# Side-chain replacements in a minibinder against a DUF2384 protein

The target is a DUF2384 domain-containing protein from Sanguibacter suaedae.

Target sequence: MSISAIVEAHGNTTRMNDHEVARRLVNHLGATAVAALAGSKDAKAPFRWMKETTPSAGASERMRVAHRVWQVLADGENEHTARAWFVGANPLLGEQSPVLALREGRCTEVLQAATAFLDGSWGA

Starting binder sequence: LRRQLNRINMIAFENWGDETVLEEALKIAQQMKKDIDDDEPEDDKILIALVIDFIEEALKVVRAQ

The predicted pose of the binder on its target:
């Protein structure tokens, strides 16, 4: 049942261009979080990415992973829980915030942590 | 520092429907932002900003209900 949602979330993110990914993420997580997870020191960078500026390949990857995770968490839980998940310390990430883990380039780890959260596999 | 921020974030998440608790959590996080030294790790400064943004968004949602 939820596997179909995960596959759909992956496909939706893959089809979107970088400008739309940035726009959706800013609406979901706010510009501060998007700038951080994409690796930028400039909190205004996401607003430029939404318009005409193409993010670097690394920033694009991090944002696309974040968008996939968002869709899966918001569909599986709710938007409030998804926002809290992105900020809070995560035991599968060494007690690092998923936003900061993405900033470090730990995209695979963040995807695995989100999957574990939905499966109820959080360590206590 | 991170431990205190994690506690504040967890309190806000667990009480996101309680405007009074969220307002108090926001005050604490804002004070931490004012108190943090410029030479602290960039990640800690980012985390404070993220916690503040989360609480502000939660307050916006609660107040819109």
């Amino acid at each position: 049942m939820s596997i179909s949602a995960i596959v759909e979330a992956h496909g939706n993110t893959t089809r979107m261009n970088d400008h739309e990914v940035a726009r959706r993420l800013v609406n979901h997580l706010g510009a501060t979080a998007v700038a951080a997870l994409a690796g930028s020191k400039d909190a205004k960078a996401p607003f430029r990415w939404m318009k005409e500026t193409t993010p670097s390949a690394g920033a694009s990857e991090r944002m696309r992973v974040a968008h996939r995770v968002w869709q899966v968490l918001a569909d599986g839980e709710n938007e409030h829980t998804a926002r809290a998940w992105f900020v809070g310390a995560n035991p599968l990430l060494g007690e690092q915030s998923p936003v900061l883990a993405l900033r470090e380039g730990r995209c695979t780890e963040v995807l695995q942590a989100a999957t574990a959260f939905l499966d109820g596999s959080w360590g206590a | 520092l991170r431990r205190q921020l994690n506690r504040i974030n967890m309190i806000a998440f667990e009480n996101w429907g309680d405007e009074t608790v969220l307002e108090e959590a926001l005050k604490i996080a804002q004070q931490m932002k004012k108190d943090i030294d410029d030479d602290e790790p960039e990640d800690d400064k980012i985390l404070i900003a993220l916690v503040i943004d989360f609480i502000e968004e939660a307050l916006k949602v609660v107040r819109a209900q």

All structures described here are computed rather than measured, as is every gain, loss or lack of change in binding.

## Lysine in place of binder Asp53

This variant is a far poorer predicted binder than the starting design, which remains the running best. Asp53, on the binder's third helix, hydrogen-bonds to the target's Thr32. With lysine, the model finds no reliable placement for the binder. The long, positively charged side chain may fit poorly beside Thr32.

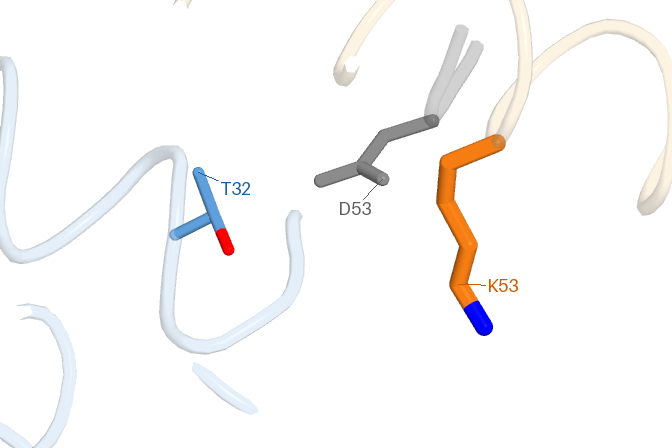
Lysine in place of Asp53 near Thr32, with the old side chain gray, the new one orange and target residues blue. The close-ups each come from a single predicted structure, whose polar contacts are dashed; the text follows the consensus of the predictions, so the two can differ.

## Glutamine in place of binder Asp53 and leucine in place of Phe54

Predicted binding is weaker, and neither replacement is kept. Gln53 hydrogen-bonds to the backbone of target Leu29 instead of to Thr32. Phe54 rests against target His80, Arg83 and Ala84, whereas leucine reaches Ala84 and Val87. New contacts from binder Asn6 and Leu47 apparently do not compensate, although the loss cannot be assigned to either replacement alone.

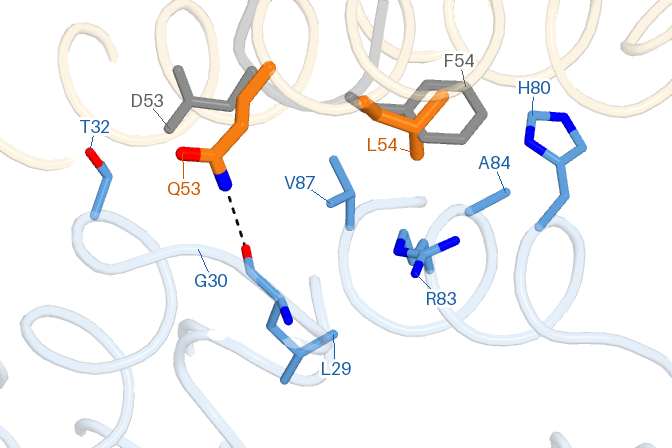
Glutamine and leucine in place of Asp53 and Phe54, with target Leu29, Thr32, His80, Arg83, Ala84 and Val87.

## Phenylalanine in place of binder Leu50 and methionine in place of Phe54

The pair ranks far worse than the running best and is dropped. Leu50 occupies a largely nonpolar patch formed by target Thr32, Ala33, Val87 and Val99, with Phe54 one helical turn away. The variant has no dependable modelled complex. Both new residues are hydrophobic, which suggests that shape also matters here.

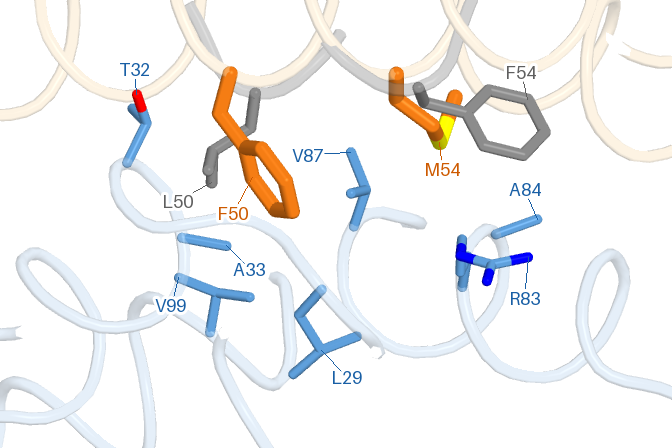
Phenylalanine and methionine in place of Leu50 and Phe54, with target Thr32, Ala33, Arg83, Ala84, Val87 and Val99.

## Isoleucine in place of binder Asp43 and aspartate in place of Glu57

By the model, this variant is much less likely to bind, and it is discarded. Asp43 lies against target Leu100, near the like charge of Glu104, while Glu57 lies against target Arg83. Removing that repulsion might seem helpful, but the binder's position becomes uncertain, leaving no contacts to show which replacement is responsible.

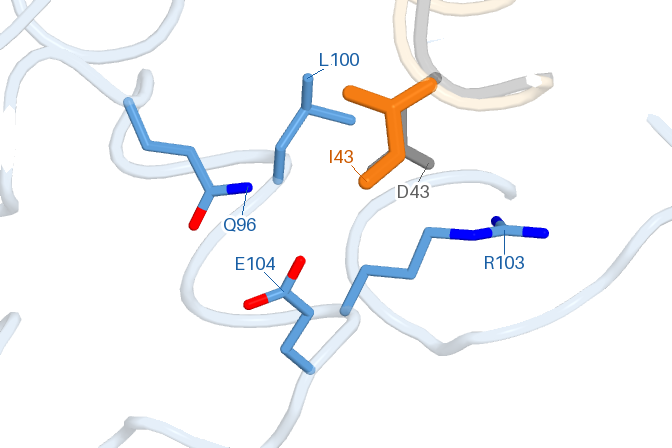
Isoleucine in place of Asp43, with target Gln96, Leu100, Arg103 and Glu104.

## Asparagine in place of binder Phe13, leucine in place of Ile46 and phenylalanine in place of Leu50

These replacements are predicted to weaken binding greatly and are not kept. Phe13, on the first helix, covers target His80, Thr81 and Ala84, and Ile46 meets target Leu100 and Arg103. With Leu50, three hydrophobic contact sites change at once, and no credible binding arrangement emerges.

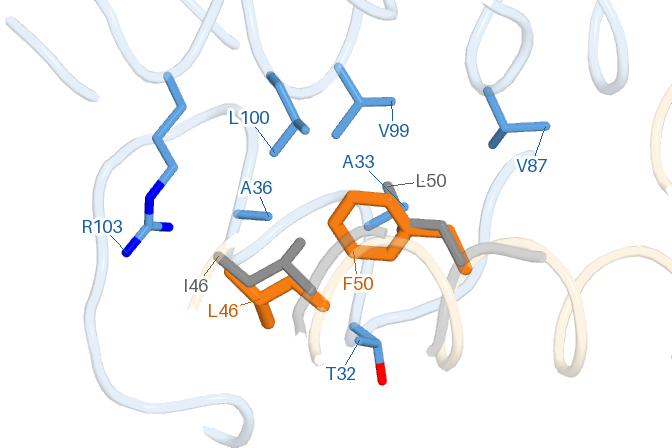
Leucine and phenylalanine in place of Ile46 and Leu50, with target Thr32, Ala33, Val87, Val99, Leu100 and Arg103.

## Histidine in place of binder Asn9, serine in place of Asp53 and methionine in place of Glu57

This variant is a better predicted binder and becomes the running best. His9 retains asparagine's contact with target Val87, and also touches Ala84 and hydrogen-bonds to its backbone. Ser53 rests on target Thr32 without aspartate's hydrogen bond. Met57 keeps glutamate's contact with target Arg83 and extends to Leu29 and Gly30. Broader packing at positions 9 and 57 plausibly explains the gain, but the individual contributions are unknown.

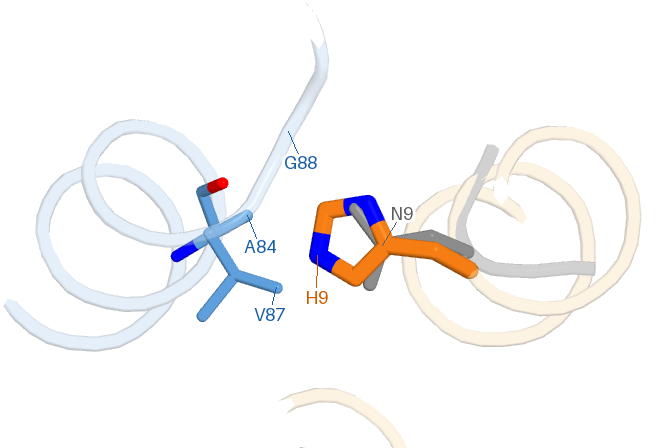
Histidine in place of Asn9, with target Ala84, Val87 and Gly88.

## Threonine in place of binder Ala58 and alanine in place of Val62

Predicted binding is stronger, and both replacements join the running best. Position 58 only grazes target His80 before and after, and position 62 makes no consistent contact with the target. The contacts do not explain the improvement.

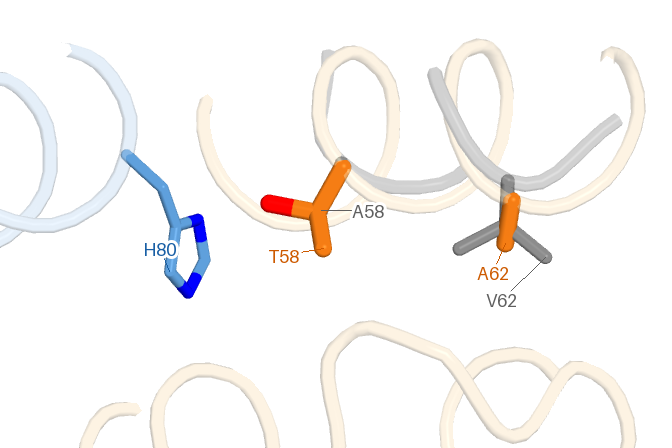
Threonine and alanine in place of Ala58 and Val62, with target His80.

## Aspartate in place of binder Ala12, isoleucine in place of Phe13 and glutamate in place of Leu50

The variant ranks far worse and is set aside. In the running best, Ala12 skims target His80, and Phe13 adds a backbone hydrogen bond with His80 to its packing. The variant cannot be placed with confidence. Burying glutamate's charge in Leu50's nonpolar site is probably costly, although the other replacements may contribute.

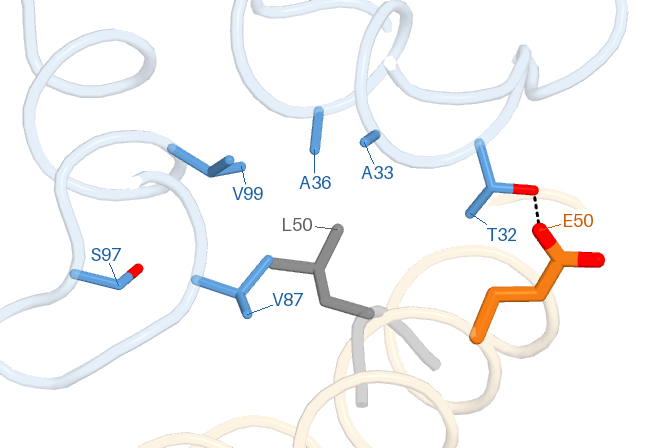
Glutamate in place of Leu50, with target Thr32, Ala33, Val87 and Val99.

## Tyrosine in place of binder Phe13 and tyrosine in place of Val51

Predicted binding is much weaker, so the running best stands. Tyr13 preserves phenylalanine's contacts and adds a hydrogen bond to target Thr81. Tyr51 presses against target Val87, which valine only brushes. Binder Leu47 gains contact with target Leu100, but His9 and Leu50 both lose Val87, suggesting that the bulky Tyr51 displaces more useful packing.

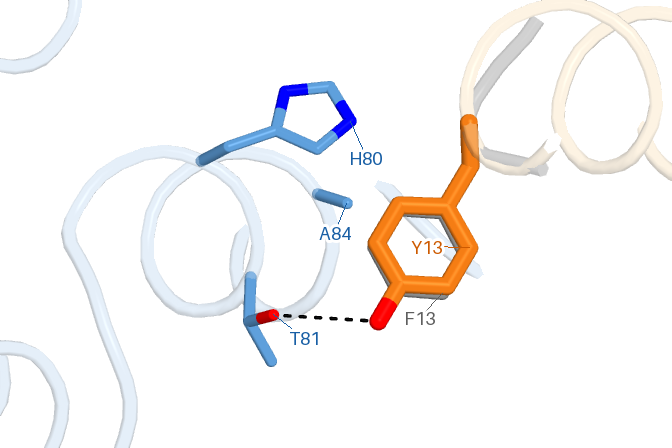
Tyrosine in place of Phe13, with target His80, Thr81 and Ala84.

## Serine in place of binder Leu47 and tyrosine in place of Val51

This is a far poorer predicted binder and is not carried forward. Leu47 lightly touches target Val87, Ser97 and Leu100, and serine retains only the faint Leu100 contact. Tyr51 again lies against Val87, and binder His9 gains contact with target Gly88. Tyrosine at 51 is common to two large losses, which implicates it without isolating it.

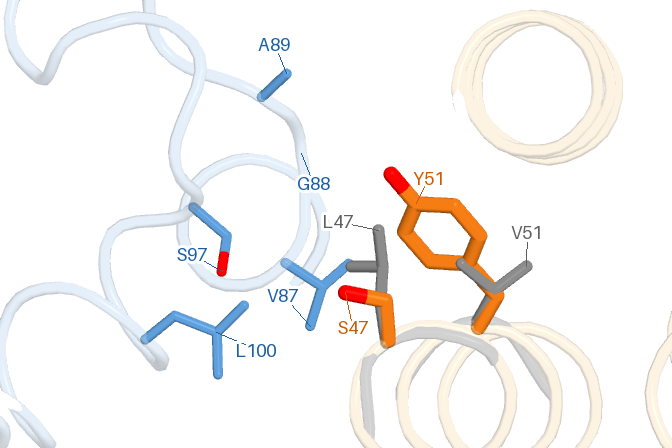
Serine and tyrosine in place of Leu47 and Val51, with target Val87, Ser97 and Leu100.

## Tyrosine in place of binder Leu50

This single replacement makes the design much less likely to bind, by the model, and is dropped. Leucine fits among target Thr32, Ala33, Val87 and Val99, whereas tyrosine yields no trustworthy complex. The site probably lacks room for an aromatic ring, consistent with the earlier Phe50 variants.

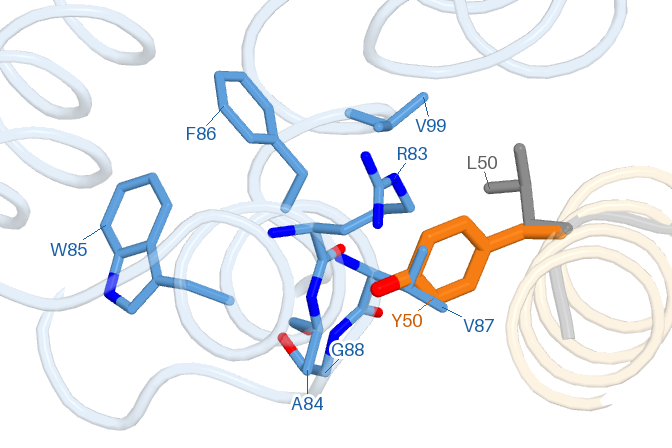
Tyrosine in place of Leu50, overlaid on the earlier design's pose, with target Ala84, Val87 and Val99.

## Tryptophan in place of binder Phe54

Tryptophan is predicted to weaken binding, and Phe54 stays. The larger ring keeps target His80, Arg83 and Ala84 and adds Val87, while binder Leu47 gains target Leu100. However, binder His9 and Phe13 lose their hydrogen bonds to target Ala84 and His80, and Asp43 loses its packing against Leu100. The extra bulk appears to unsettle the surrounding interface.

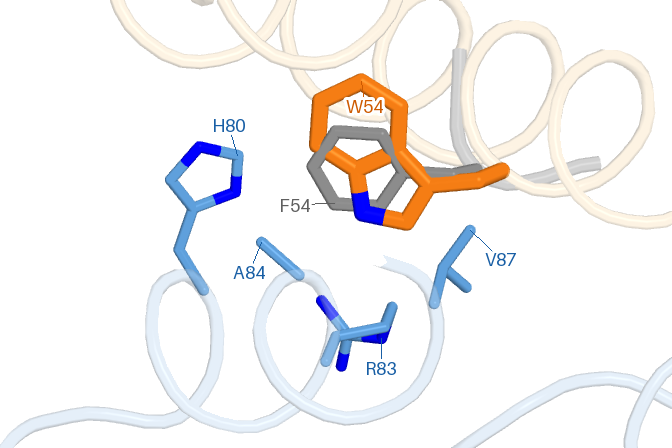
Tryptophan in place of Phe54, with target His80, Arg83, Ala84 and Val87.

## Serine in place of binder Asp43

The variant ranks about the same, and the running best keeps aspartate. Serine removes the like charge near target Glu104 but also gives up most of the contact with Leu100. These effects may cancel, or both may be minor.

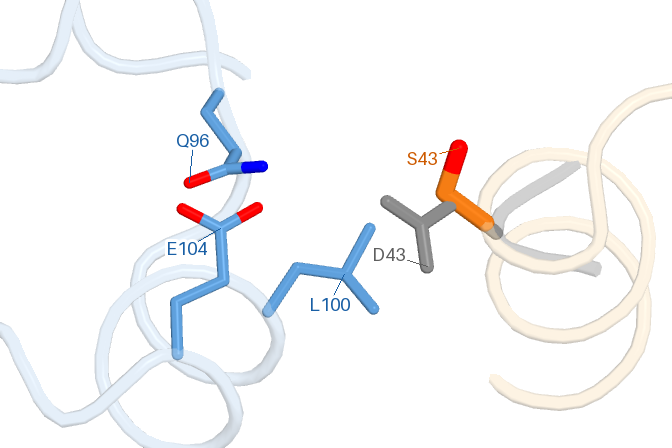
Serine in place of Asp43, with target Gln96, Leu100 and Glu104.

## Leucine in place of binder Phe13, arginine in place of Trp16 and glutamate in place of Met57

Predicted binding is far weaker, and all three are discarded. Leu13 holds only target Ala84, losing Thr81 and both the packing and the hydrogen bond with His80. Arg16, in a binder loop, contacts His80 as tryptophan does. Glu57 loses target Leu29 and Gly30 and scarcely reaches Arg83, despite their opposite charges. Reduced packing at 13 and 57 is a likely cause.

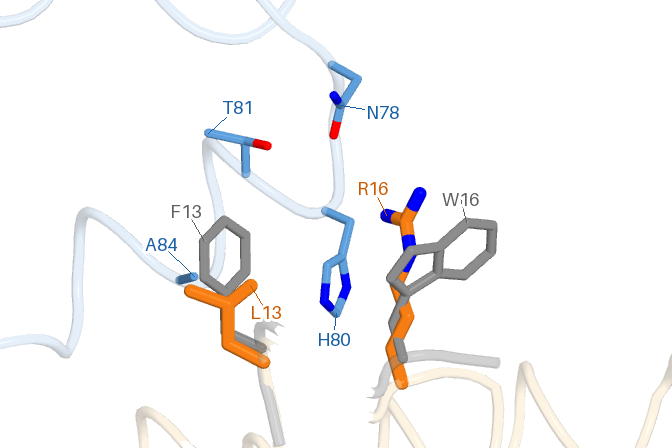
Leucine and arginine in place of Phe13 and Trp16, with target His80, Thr81 and Ala84.

## Isoleucine in place of binder Leu50 and leucine in place of Thr58

The pair ranks far worse and is not kept. Ile50 retains target Ala33, Val87 and Val99 but trades Thr32 for Ala36, while position 58 stays marginal to target His80. Binder Leu47 gains target Leu100, and Phe54 loses His80. Isoleucine's branching near the backbone may shift the helix, although Leu58 could also be responsible.

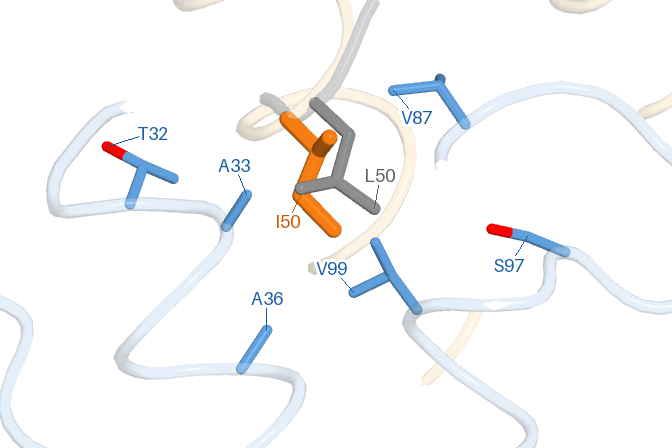
Isoleucine in place of Leu50, with target Thr32, Ala33, Ala36, Val87 and Val99.

## Alanine in place of binder Val51

Predicted binding is essentially unchanged, and valine is retained. Both side chains make only glancing contact with target Val87, so position 51 appears to tolerate a smaller residue. Binder Leu47 gains contact with target Leu100, without evident benefit.

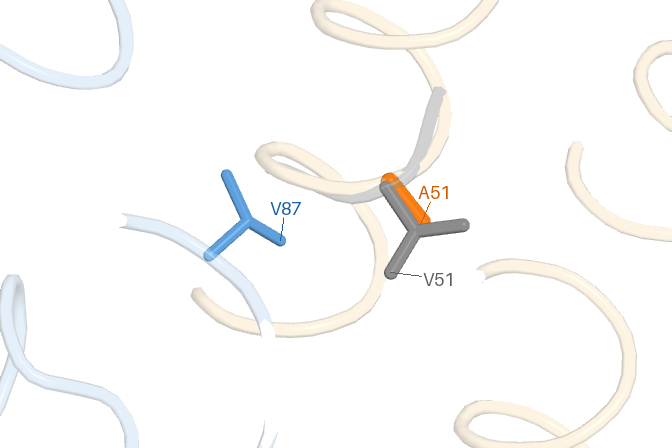
Alanine in place of Val51, with target Val87.

## Proline in place of binder Trp16

By the model, this variant is more likely to bind, and it becomes the running best. Both residues lie against target His80, so the contacts offer no explanation. Proline restricts the backbone and may steady the loop that follows Phe13.

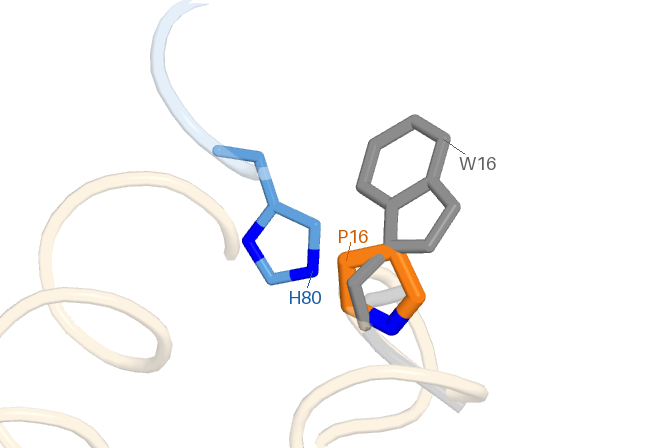
Proline in place of Trp16, with target His80.

## Threonine in place of binder Ala12, asparagine in place of Phe13 and phenylalanine in place of Leu50

The result is a much poorer predicted binder, and the running best is unchanged. Ala12 is peripheral to target His80, but Phe13 and Leu50 each pack against several target residues. As in the earlier variant carrying Asn13 and Phe50, no convincing complex forms, plausibly because one hydrophobic site is emptied and the other overfilled.

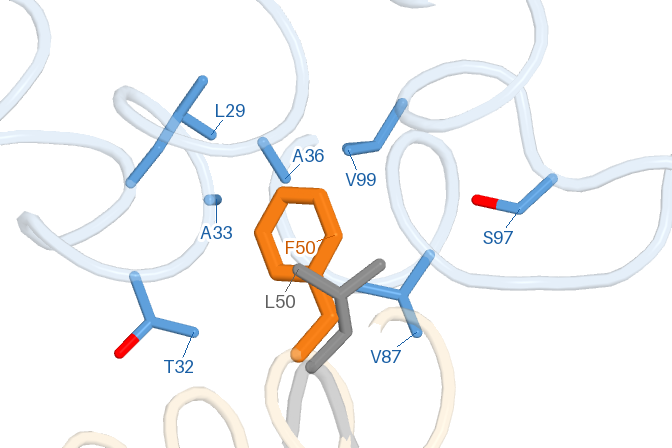
Phenylalanine in place of Leu50, overlaid on the earlier design's pose, with target Thr32, Ala33, Val87 and Val99.

## Isoleucine in place of binder His9, phenylalanine in place of Ala49 and threonine in place of Ser53

These replacements are predicted to weaken binding and are dropped. His9 in the running best hydrogen-bonds to the backbone of target Ala84 and Gly88, which isoleucine's side chain cannot do; it keeps only the Val87 contact. Phe49, like alanine, just grazes target Thr32. Thr53 exchanges serine's packing on Thr32 for faint contacts with Leu29, Gly30 and Thr32. Binder Thr58 moves closer to target His80, but the lost hydrogen bonds may matter more.

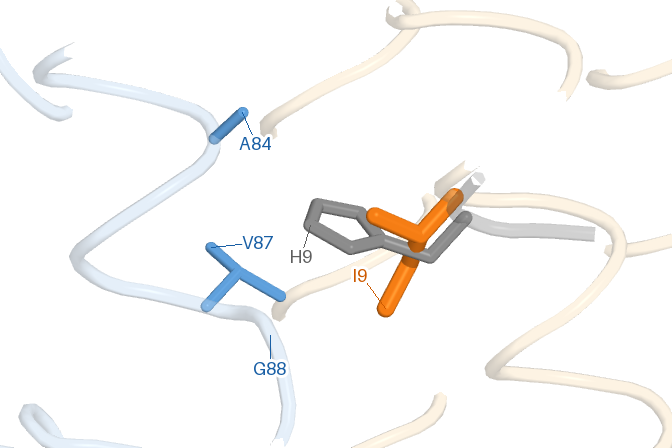
Isoleucine in place of His9, with target Ala84, Val87 and Gly88.

## The resulting design

The best design overall carries His9, Pro16, Ser53, Met57, Thr58 and Ala62. It is a far better predicted binder than the starting design, and its interface is modelled with confidence.

Final binder sequence: LRRQLNRIHMIAFENPGDETVLEEALKIAQQMKKDIDDDEPEDDKILIALVISFIEMTLKVARAQ

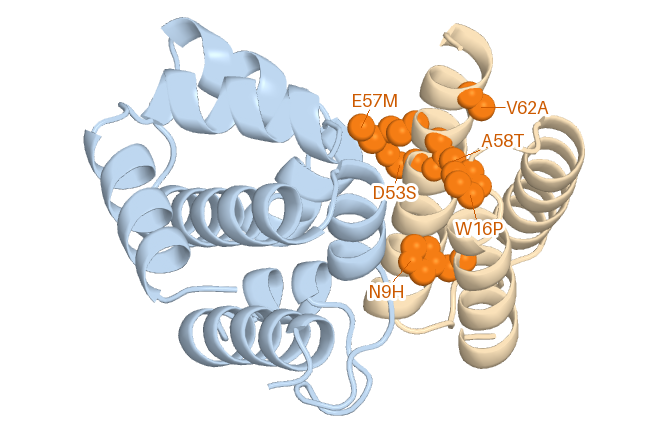
The final complex, with the target pale blue, the binder pale orange and side chains that differ from the start as orange spheres.

## What the predictions favor against this target

The predictions favor a closely fitted hydrophobic center: leucine at binder position 50 against target Thr32, Ala33, Val87 and Val99, and phenylalanines at 13 and 54 around target His80 and Ala84. Every variant that alters one of these ranks worse, although only Tyr50 and Trp54 are tested alone.

Around this center, the favored binder has histidine at 9 to hydrogen-bond with the target backbone, a small serine at 53 beside target Thr32, and methionine at 57 spanning target Leu29, Gly30 and Arg83. These three are supported as a group. Proline at 16 helps on its own, while Thr58 and Ala62 help as a pair for reasons the contacts do not reveal. Binder Arg2 hydrogen-bonds to target Gln96 and Ile46 lies against target Leu100 and Arg103, but neither is tested in isolation. Serine at 43 and alanine at 51 are tolerated.

The predictions argue against aromatic residues at 50, lysine at 53 and tryptophan at 54, and less directly against charge at 50 and tyrosine at 51. Added bulk or an extra hydrogen bond is no guarantee of stronger predicted binding, particularly when neighboring residues lose their contacts.